Side-chain changes in a minibinder against a Citrus ubiquitin-like protease family protein

An aspartate on a helix marks this binding site, which it shares with several other acidic residues and a nonpolar patch of methionine, isoleucine and alanine. The target is a ubiquitin-like protease family profile domain-containing protein from Citrus, possibly just one domain of it, and the binder is a 91-residue minibinder. All structures and outcomes described here come from computation, and none has been measured in the laboratory.

Target sequence: MIWTMKLYEELKKIGMTMKYKFINPAAVSLSGRANTNKSRIDRTKIIVSQLEGIQSGQLCFMPYNPKFHWVLIVIDMDSNTIYYLDPMRQPMHMDLRLLLNNAMARLNVKESASSNKVKVNWATVKAPRQPGNVECGFYVMSYMQDIIADNSVLKEDFFGKKTYNEEEIDEIRKEWASFVLEKL

Starting binder sequence: SPNSQQTKEQLAAIAEILVKALARNKKRSAEQSRLMEELKKAIERLPGDDSAIDEMADIGKKLKAIAKKSGQHNVDRAAYLLLNAIRDYRQ

Structure prediction before any mutation:
Amino acid sequence: MIWTMKLYEELKKIGMTMKYKFINPAAVSLSGRANTNKSRIDRTKIIVSQLEGIQSGQLCFMPYNPKFHWVLIVIDMDSNTIYYLDPMRQPMHMDLRLLLNNAMARLNVKESASSNKVKVNWATVKAPRQPGNVECGFYVMSYMQDIIADNSVLKEDFFGKKTYNEEEIDEIRKEWASFVLEKL
Amino acid sequence: SPNSQQTKEQLAAIAEILVKALARNKKRSAEQSRLMEELKKAIERLPGDDSAIDEMADIGKKLKAIAKKSGQHNVDRAAYLLLNAIRDYRQ
């Protein structure tokens, strides 16, 4: 959440806010909610409302933390593709896939006046892999910075980058800490 | 179709990101320190001197090459962002 605020403020200063949109992670989380059909419908509606108005050429970032494990979802509405980036390289949860498939389907119905239906394409990205269990939030932060710098990393598996070293992660920690202190 | 328009102010802001990445890097080489100072000077000239954009591009390419060989990902990332922004500005 706070990291995406920092990225948005930076994008504003450099004139790139039209290229990227951010979904609030709380909108997709079950935190404090039962996993019911009503809860899934409510989350789907919130995601749909946040995806409405995505412009051509705009990538949508959705950091997601279902159970103490951060992943990054990147949605490209132009190609109807959803990129999945997991610092631990674990299989995607089916609840997440169902949730996003339903949201994309609703968006296609609302915007479609044509008979052309495009199937949602899911792509698992071989992004840098964390060596342990505790750095996933900072890995997701680093993914977003790398994608903003060069969108092609999504299709090129970050050009084979295996991991982020301790110095790279420490720089992300420092940037995050500085922003948090600035907002106090 | 036109891309989002970059301005000289936005190029300067992006170049400042690269300056900050270099300033924070403890393993910065002497050559990178010299190039960082040249970049600061080019940023100051930019409002009134369009040749500063060409200089910033040359500096960015050199910084990116050094950072890539040295594994300085944050500097490499910032340099790539600057070079892409200059490319878009020139269109």
């Amino acid at each position: 959440m706070i990291w995406t605020m920092k990225l948005y403020e930076e994008l504003k200063k450099i004139g790139m806010t039209m290229k990227y949109k951010f979904i609030n992670p709380a909108a997709v989380s079950l935190s404090g909610r039962a996993n019911t059909n009503k809860s899934r419908i409510d989350r789907t509606k919130i995601i749909v409302s946040q995806l409405e108005g995505i412009q051509s050429g705009q990538l949508c970032f959705m950091p997601y933390n279902p159970k103490f494990h951060w992943v990054l979802i990147v949605i490209d509405m132009d190609s109807n593709t959803i990129y999945y980036l997991d610092p631990m390289r674990q299989p995607m949860h089916m609840d997440l896939r169902l949730l996003l498939n339903n949201a994309m389907a609703r968006l296609n119905v609302k915007e479609s006046a044509s008979s052309n239906k495009v199937k949602v394409n899911w792509a698992t990205v071989k992004a840098p892999r964390q060596p342990g269990n505790v750095e996933c939030g900072f890995y997701v932060m680093s993914y977003m910075q790398d994608i903003i710098a060069d969108n092609s990393v999504l299709k090129e598996d970050f050009f084979g980058k295996k991991t982020y070293n301790e110095e790279e992660i420490d720089e992300i920690r420092k940037e995050w800490a500085s922003f948090v202190l600035e907002k106090l | 179709s036109p891309n989002s328009q970059q301005t000289k102010e936005q190029l300067a802001a992006i170049a400042e990101i690269l300056v900050k990445a270099l300033a924070r890097n403890k393993k910065r080489s002497a050559e990178q320190s010299r190039l960082m100072e040249e970049l600061k000077k080019a940023i100051e000239r930019l409002p009134g001197d369009d040749s500063a954009i060409d200089e910033m591009a040359d500096i960015g390419k050199k910084l990116k090459a050094i950072a890539k060989k040295s594994g300085q990902h944050n500097v490499d990332r910032a340099a790539y962002l600057l070079l892409n922004a200059i490319r878009d500005y020139r269109q």

That aspartate is target Asp146, met at the start by His73 and Arg77 on the binder's fourth helix. The same helix continues past target Ala149 and Asp150, while the binder's first helix reaches target Ile14, Gly15 and Glu175. Each trial makes a change to the best design so far, called the reference, and is compared with it.

The first trial is Q6F, at a binder loop position where glutamine only grazes target Ile14, Gly15 and Met16. The variant is predicted to bind better and becomes the reference. Phe6 rests against target Met16, and binder Leu81 gains contact with target Ala149. An aromatic ring probably makes a better partner for the nonpolar methionine than an amide does.

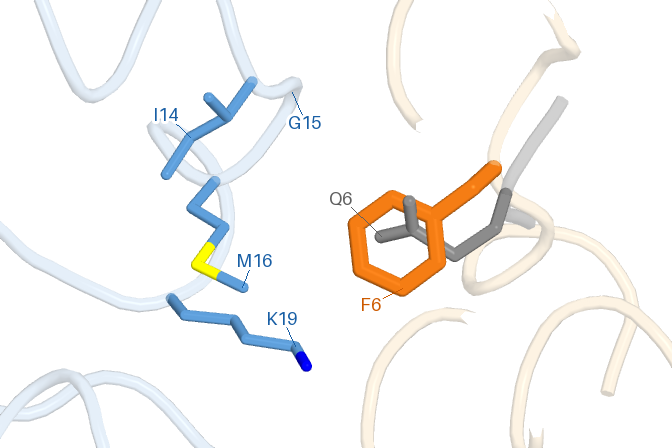
The Q6F change, with the old side chain in gray, the new one in orange, and target Ile14, Gly15, Met16 and Lys19 in blue. Only one of the repeated predictions is pictured each time, with dashes for its possible hydrogen bonds; the discussion ignores those that don't recur across predictions.

R77Y replaces the fourth-helix arginine that forms a salt bridge with target Asp146, hydrogen-bonds to Gln145, and lies against both of them and Ala149. It scores far below the reference and is dropped. The complex cannot be modelled with confidence, so the tyrosine's contacts are unknown. A likely cause is the loss of a long, positively charged partner for the aspartate.

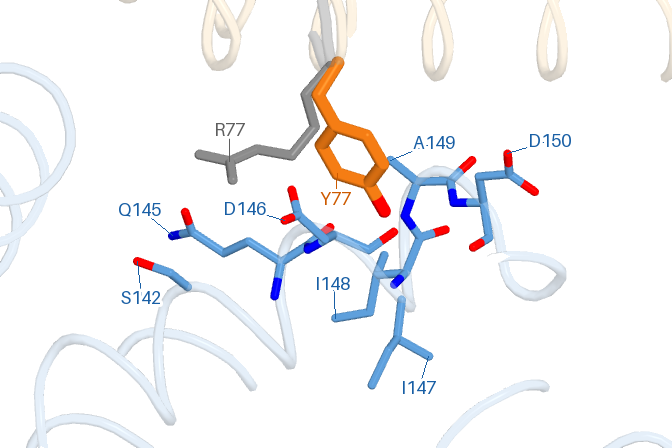
The R77Y variant laid onto the reference pose, near target Gln145, Asp146 and Ala149.

On the binder's first helix, Q10L alters a glutamine that sits against target Ile14 and Gly15. Predicted binding is much weaker, so Gln10 stays. No reliable arrangement of the two chains emerges. Leucine might seem a natural neighbour for isoleucine, but the backbone around the target glycine may be better served by a polar side chain.

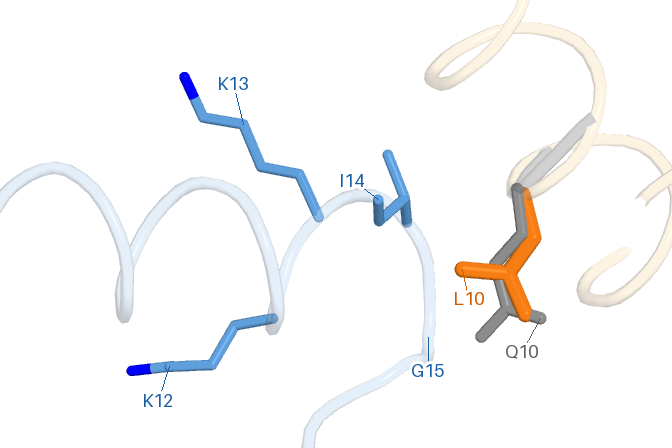
The Q10L variant superimposed on the reference pose, with target Lys12, Lys13, Ile14 and Gly15.

N25D changes a binder loop asparagine that makes only glancing contact with target Glu167 and Glu171. It is predicted to be very harmful and is not kept. The variant has no dependable bound structure, but repulsion is a plausible explanation, since the change puts a negative charge beside the glutamates. Charges can act on each other without close packing.

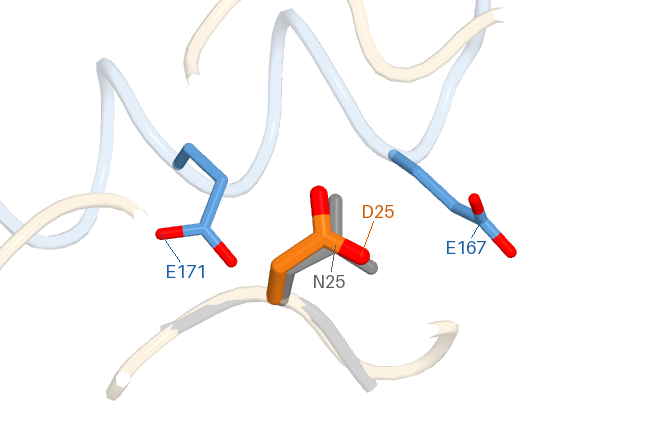
The N25D change beside target Glu167 and Glu171.

R77H returns to the binder arginine that engages target Gln145, Asp146 and Ala149. By the score the variant is far inferior, and arginine is retained. Its placement on the target is uncertain. Histidine is shorter and mostly uncharged at neutral pH, so it probably supplies neither the reach nor the charge of arginine.

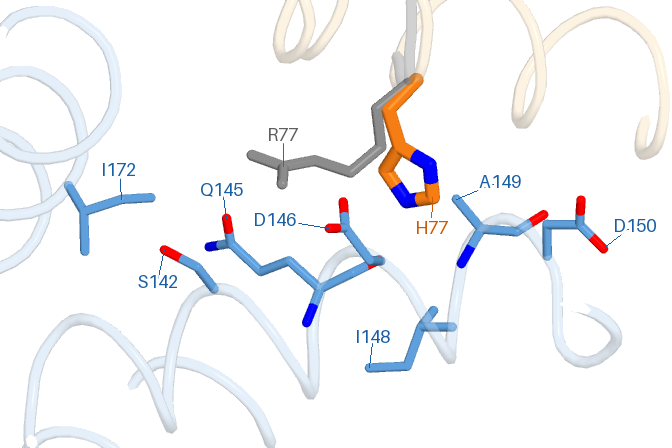
The R77H variant overlaid on the reference pose, among target residues including Ser142, Gln145 and Asp146.

One turn along the fourth helix, Y80R replaces a tyrosine lying against target Ala149 and Asp150. This design is predicted to bind much more tightly and takes over as the reference. Arg80 contacts target Asp150 and Phe159 and forms a salt bridge with the aspartate, which likely accounts for much of the gain. Elsewhere, binder Lys26 is no longer close to the like-charged target Lys174, which may also help, and binder His73 loses its packing against Asp146.

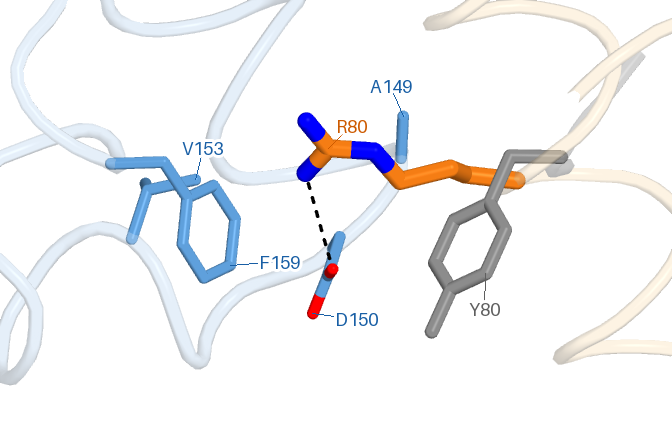
The Y80R change with target Ala149, Asp150, Val153 and Phe159.

In N84T, the residue changed is a fourth-helix asparagine that hydrogen-bonds to the backbone of target Ala149. The result scores far below the reference and is set aside. Threonine also hydrogen-bonds to that backbone, so the contacts do not explain the drop.

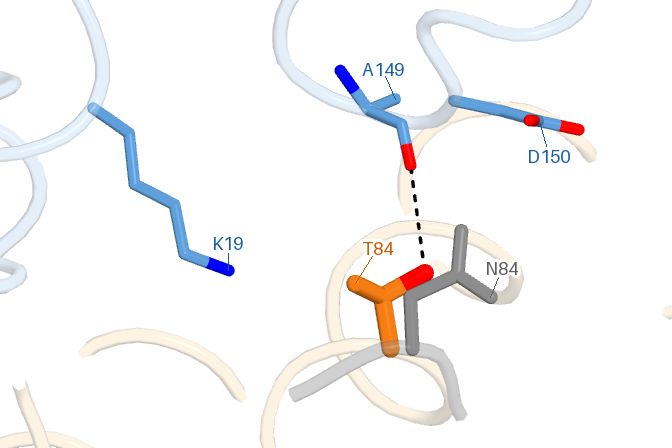
The N84T change near target Lys19, Ala149 and Asp150.

N74S shortens a fourth-helix asparagine that just brushes target Glu168 and Glu171. The variant is predicted to bind worse, and the reference stands. Ser74 makes no lasting contact with the target, although binder His73 regains its packing against Asp146 and binder Arg77 adds a hydrogen bond to target Ser142. Serine may simply be too small to reach the glutamates.

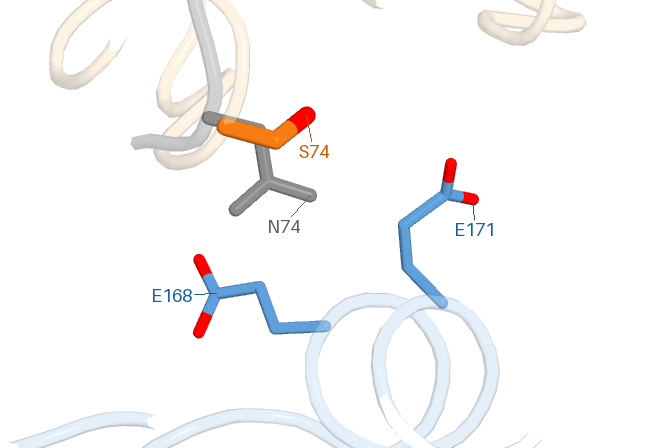
The N74S change beside target Glu168 and Glu171.

K40E reverses the charge of a lysine on the binder's second helix that has no persistent contact with the target. The change is predicted to be harmless, scoring about the same as the reference, and is not carried forward. Glutamate makes no lasting contact either, so the position is probably too far from the target for its charge to matter much.

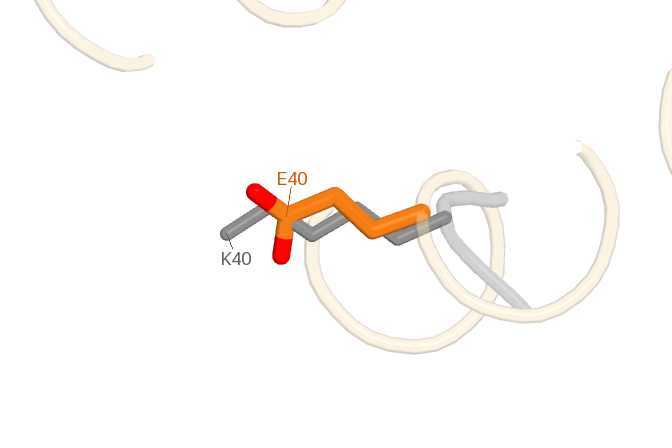
The K40E change, with no target residue close enough to be drawn.

L81F puts an aromatic ring in place of the fourth-helix leucine that nestles against target Met16, Ile148 and Ala149. It is inferior by the score, so Leu81 remains. Phe81 keeps those partners and also reaches target Ile14. However, binder Asp88 loses its salt bridge with target Lys19, and binder Gln10 trades packing against Gly15 for a hydrogen bond to its backbone. The larger ring seems to fit only by disturbing its neighbours.

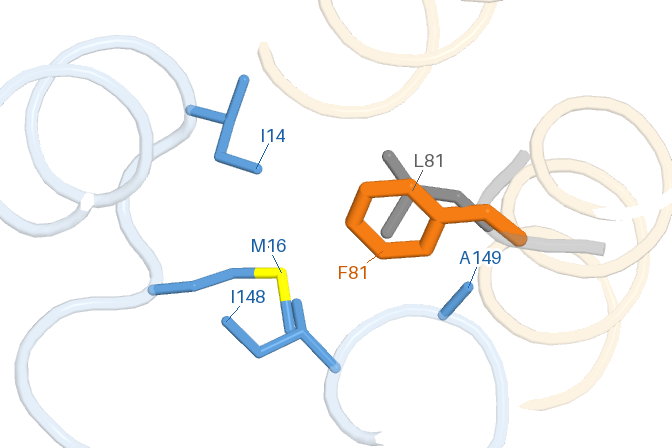
The L81F change among target Ile14, Met16, Ile148 and Ala149.

R77N tries an amide where the binder's arginine pairs with target Asp146 and contacts Gln145 and Ala149. The design is predicted to bind far more weakly and is discarded. Asn77 hydrogen-bonds to Asp146 and still touches Ala149, but the salt bridge and the bond to Gln145 are gone. Together with tyrosine and histidine, this suggests that hydrogen bonding alone cannot replace arginine's length and charge.

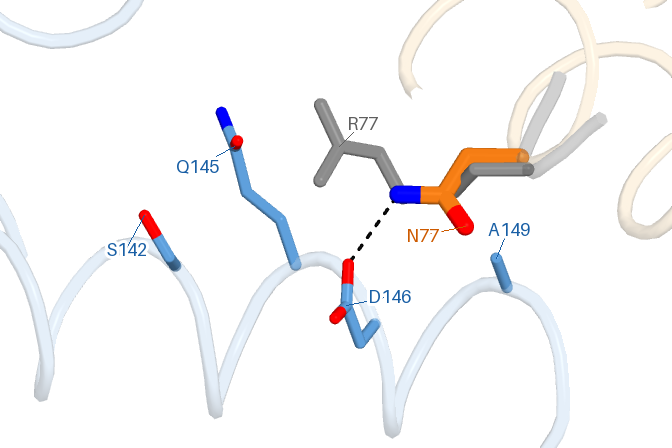
The R77N change with target Ser142, Gln145, Asp146 and Ala149.

With N84E, glutamate replaces the binder asparagine bonded to the backbone of target Ala149. The score falls far below that of the reference, which keeps Asn84. No trustworthy model of the complex results. A charged glutamate cannot donate a hydrogen bond to a backbone carbonyl and may be repelled by target Asp150. Since neutral threonine also fares badly, asparagine's particular shape may matter as well.

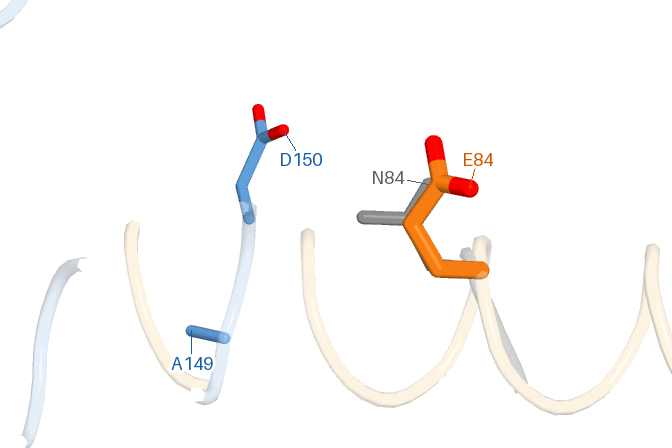
The N84E variant laid onto the reference pose, beside target Ala149 and Asp150.

R80E swaps the charge of the binder arginine that touches target Phe159 and forms a salt bridge with Asp150. Binding is predicted to be far worse, and Arg80 is kept. The binder cannot be placed with confidence. An acid facing Asp150 would turn attraction into repulsion, which fits the order at this position: positive arginine, then neutral tyrosine, then negative glutamate.

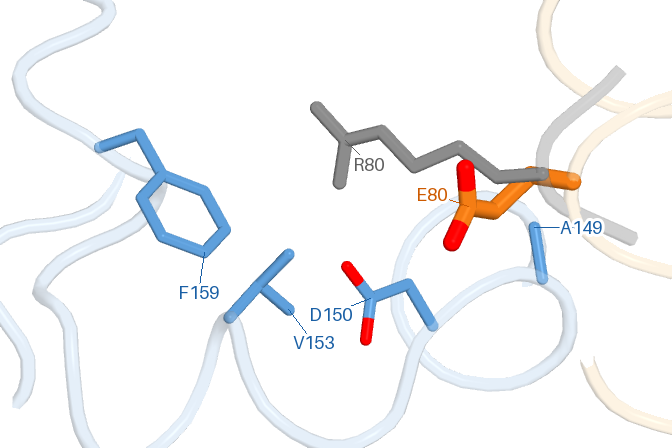
The R80E change near target Ala149, Asp150, Val153 and Phe159.

L81Y revisits the binder leucine seated on target Met16, Ile148 and Ala149. This change is predicted to be strongly harmful and is left behind. Tyr81 contacts target Ile14 and Ala149 but loses Met16 and Ile148, while binder Gln10 gives up packing against Gly15 and bonds to the backbone of target Ile14. A bulky ring with a polar hydroxyl probably cannot settle into this nonpolar patch.

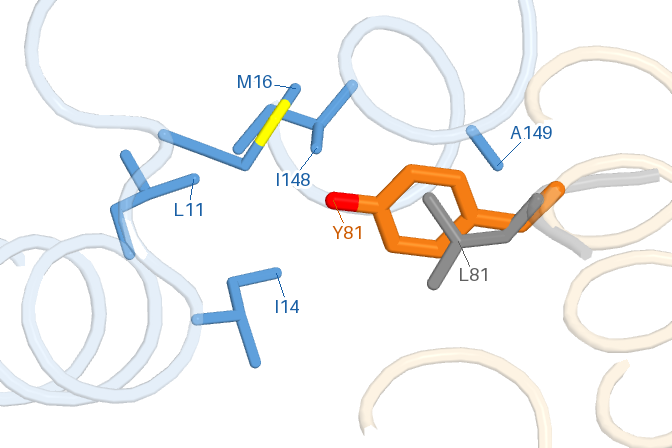
The L81Y change among target Leu11, Ile14, Met16, Ile148 and Ala149.

N74L places a nonpolar side chain where the binder's asparagine lightly touches target Glu168 and Glu171. It scores above the reference and replaces it. Leu74 packs against both glutamates, probably using the nonpolar carbons of their side chains, which agrees with the decline when serine loses contact here. Binder Arg77 gains a hydrogen bond to target Ser142 while losing packing against Asp146 and Ala149, and binder Arg80 loses contact with Phe159. The Ser142 bond also appears with N74S, so it is unlikely to explain the gain alone.

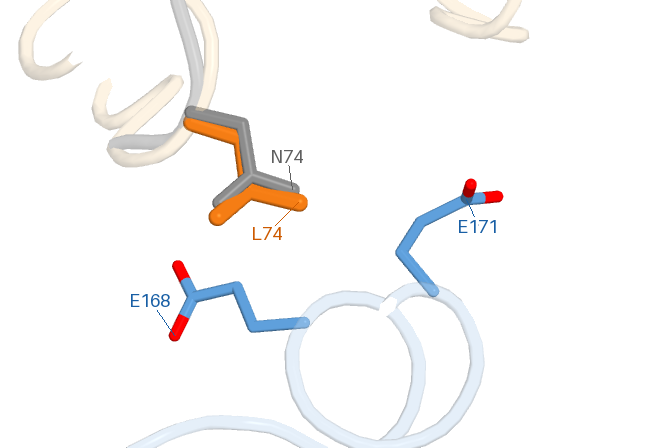
The N74L change beside target Glu168 and Glu171.

L81I substitutes an isomer for the binder leucine that contacts target Met16, Ile148 and Ala149. The variant is predicted to bind much more weakly and is not adopted. Ile81 holds on to Ile148 and Ala149 but misses Met16. Binder His73 loses target Tyr164 and binder Arg77 loses its bond to Ser142, while binder Arg80 picks up Ala149. Isoleucine branches closer to the backbone than leucine, so the patch appears sensitive to shape as well as size.

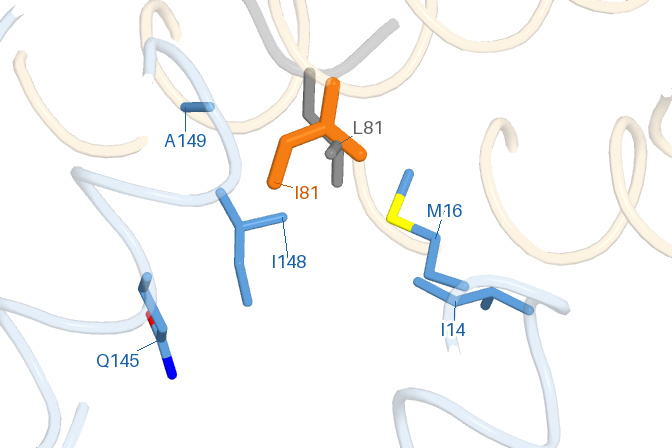
The L81I change with target Ile14, Met16, Gln145, Ile148 and Ala149.

The best design overall is Q6F+Y80R+N74L. It scores far above the starting binder, and its interface is predicted with confidence.

Final binder sequence: SPNSQFTKEQLAAIAEILVKALARNKKRSAEQSRLMEELKKAIERLPGDDSAIDEMADIGKKLKAIAKKSGQHLVDRAARLLLNAIRDYRQ

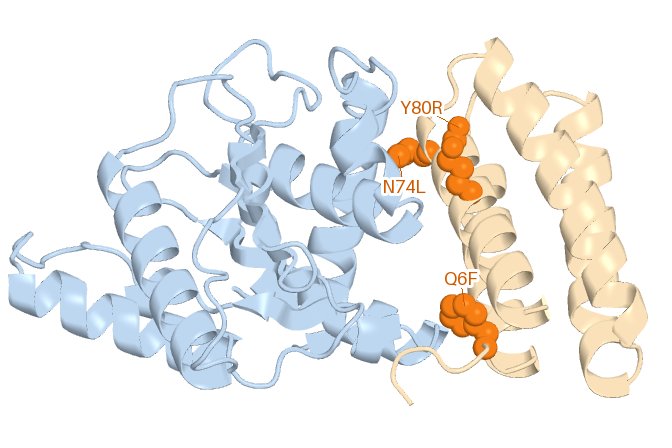
The whole final complex, with the target in pale blue, the binder in pale orange and the side chains of Q6F+Y80R+N74L as orange spheres.

The predictions favor a binder whose fourth helix meets the target's aspartates with long, positive side chains: Arg77 for Asp146, with hydrogen bonds to Ser142 and Gln145, and Arg80 for Asp150. They also favor well-fitted nonpolar packing, with binder Leu81 on target Met16, Ile148 and Ala149, binder Leu74 on Glu168 and Glu171, and binder Phe6 on Met16 and, in the final model, Lys19. Amides are preferred over the alternatives tried at binder Asn84, which bonds to the Ala149 backbone, and binder Gln10, beside target Ile14 and Gly15. The binder's Ile14, Arg24, His73 and Asp88 complete the modelled interface, with Arg24 and Asp88 forming salt bridges to target Glu175 and Lys19, but no trial tests them.

The predictions disfavor acids at binder positions 25, 80 and 84, all near target acids, and neutral replacements for Arg77. They also argue against aromatic rings or isoleucine at 81, serine at 74, leucine at 10 and threonine at 84, even where the replacement keeps the original contacts.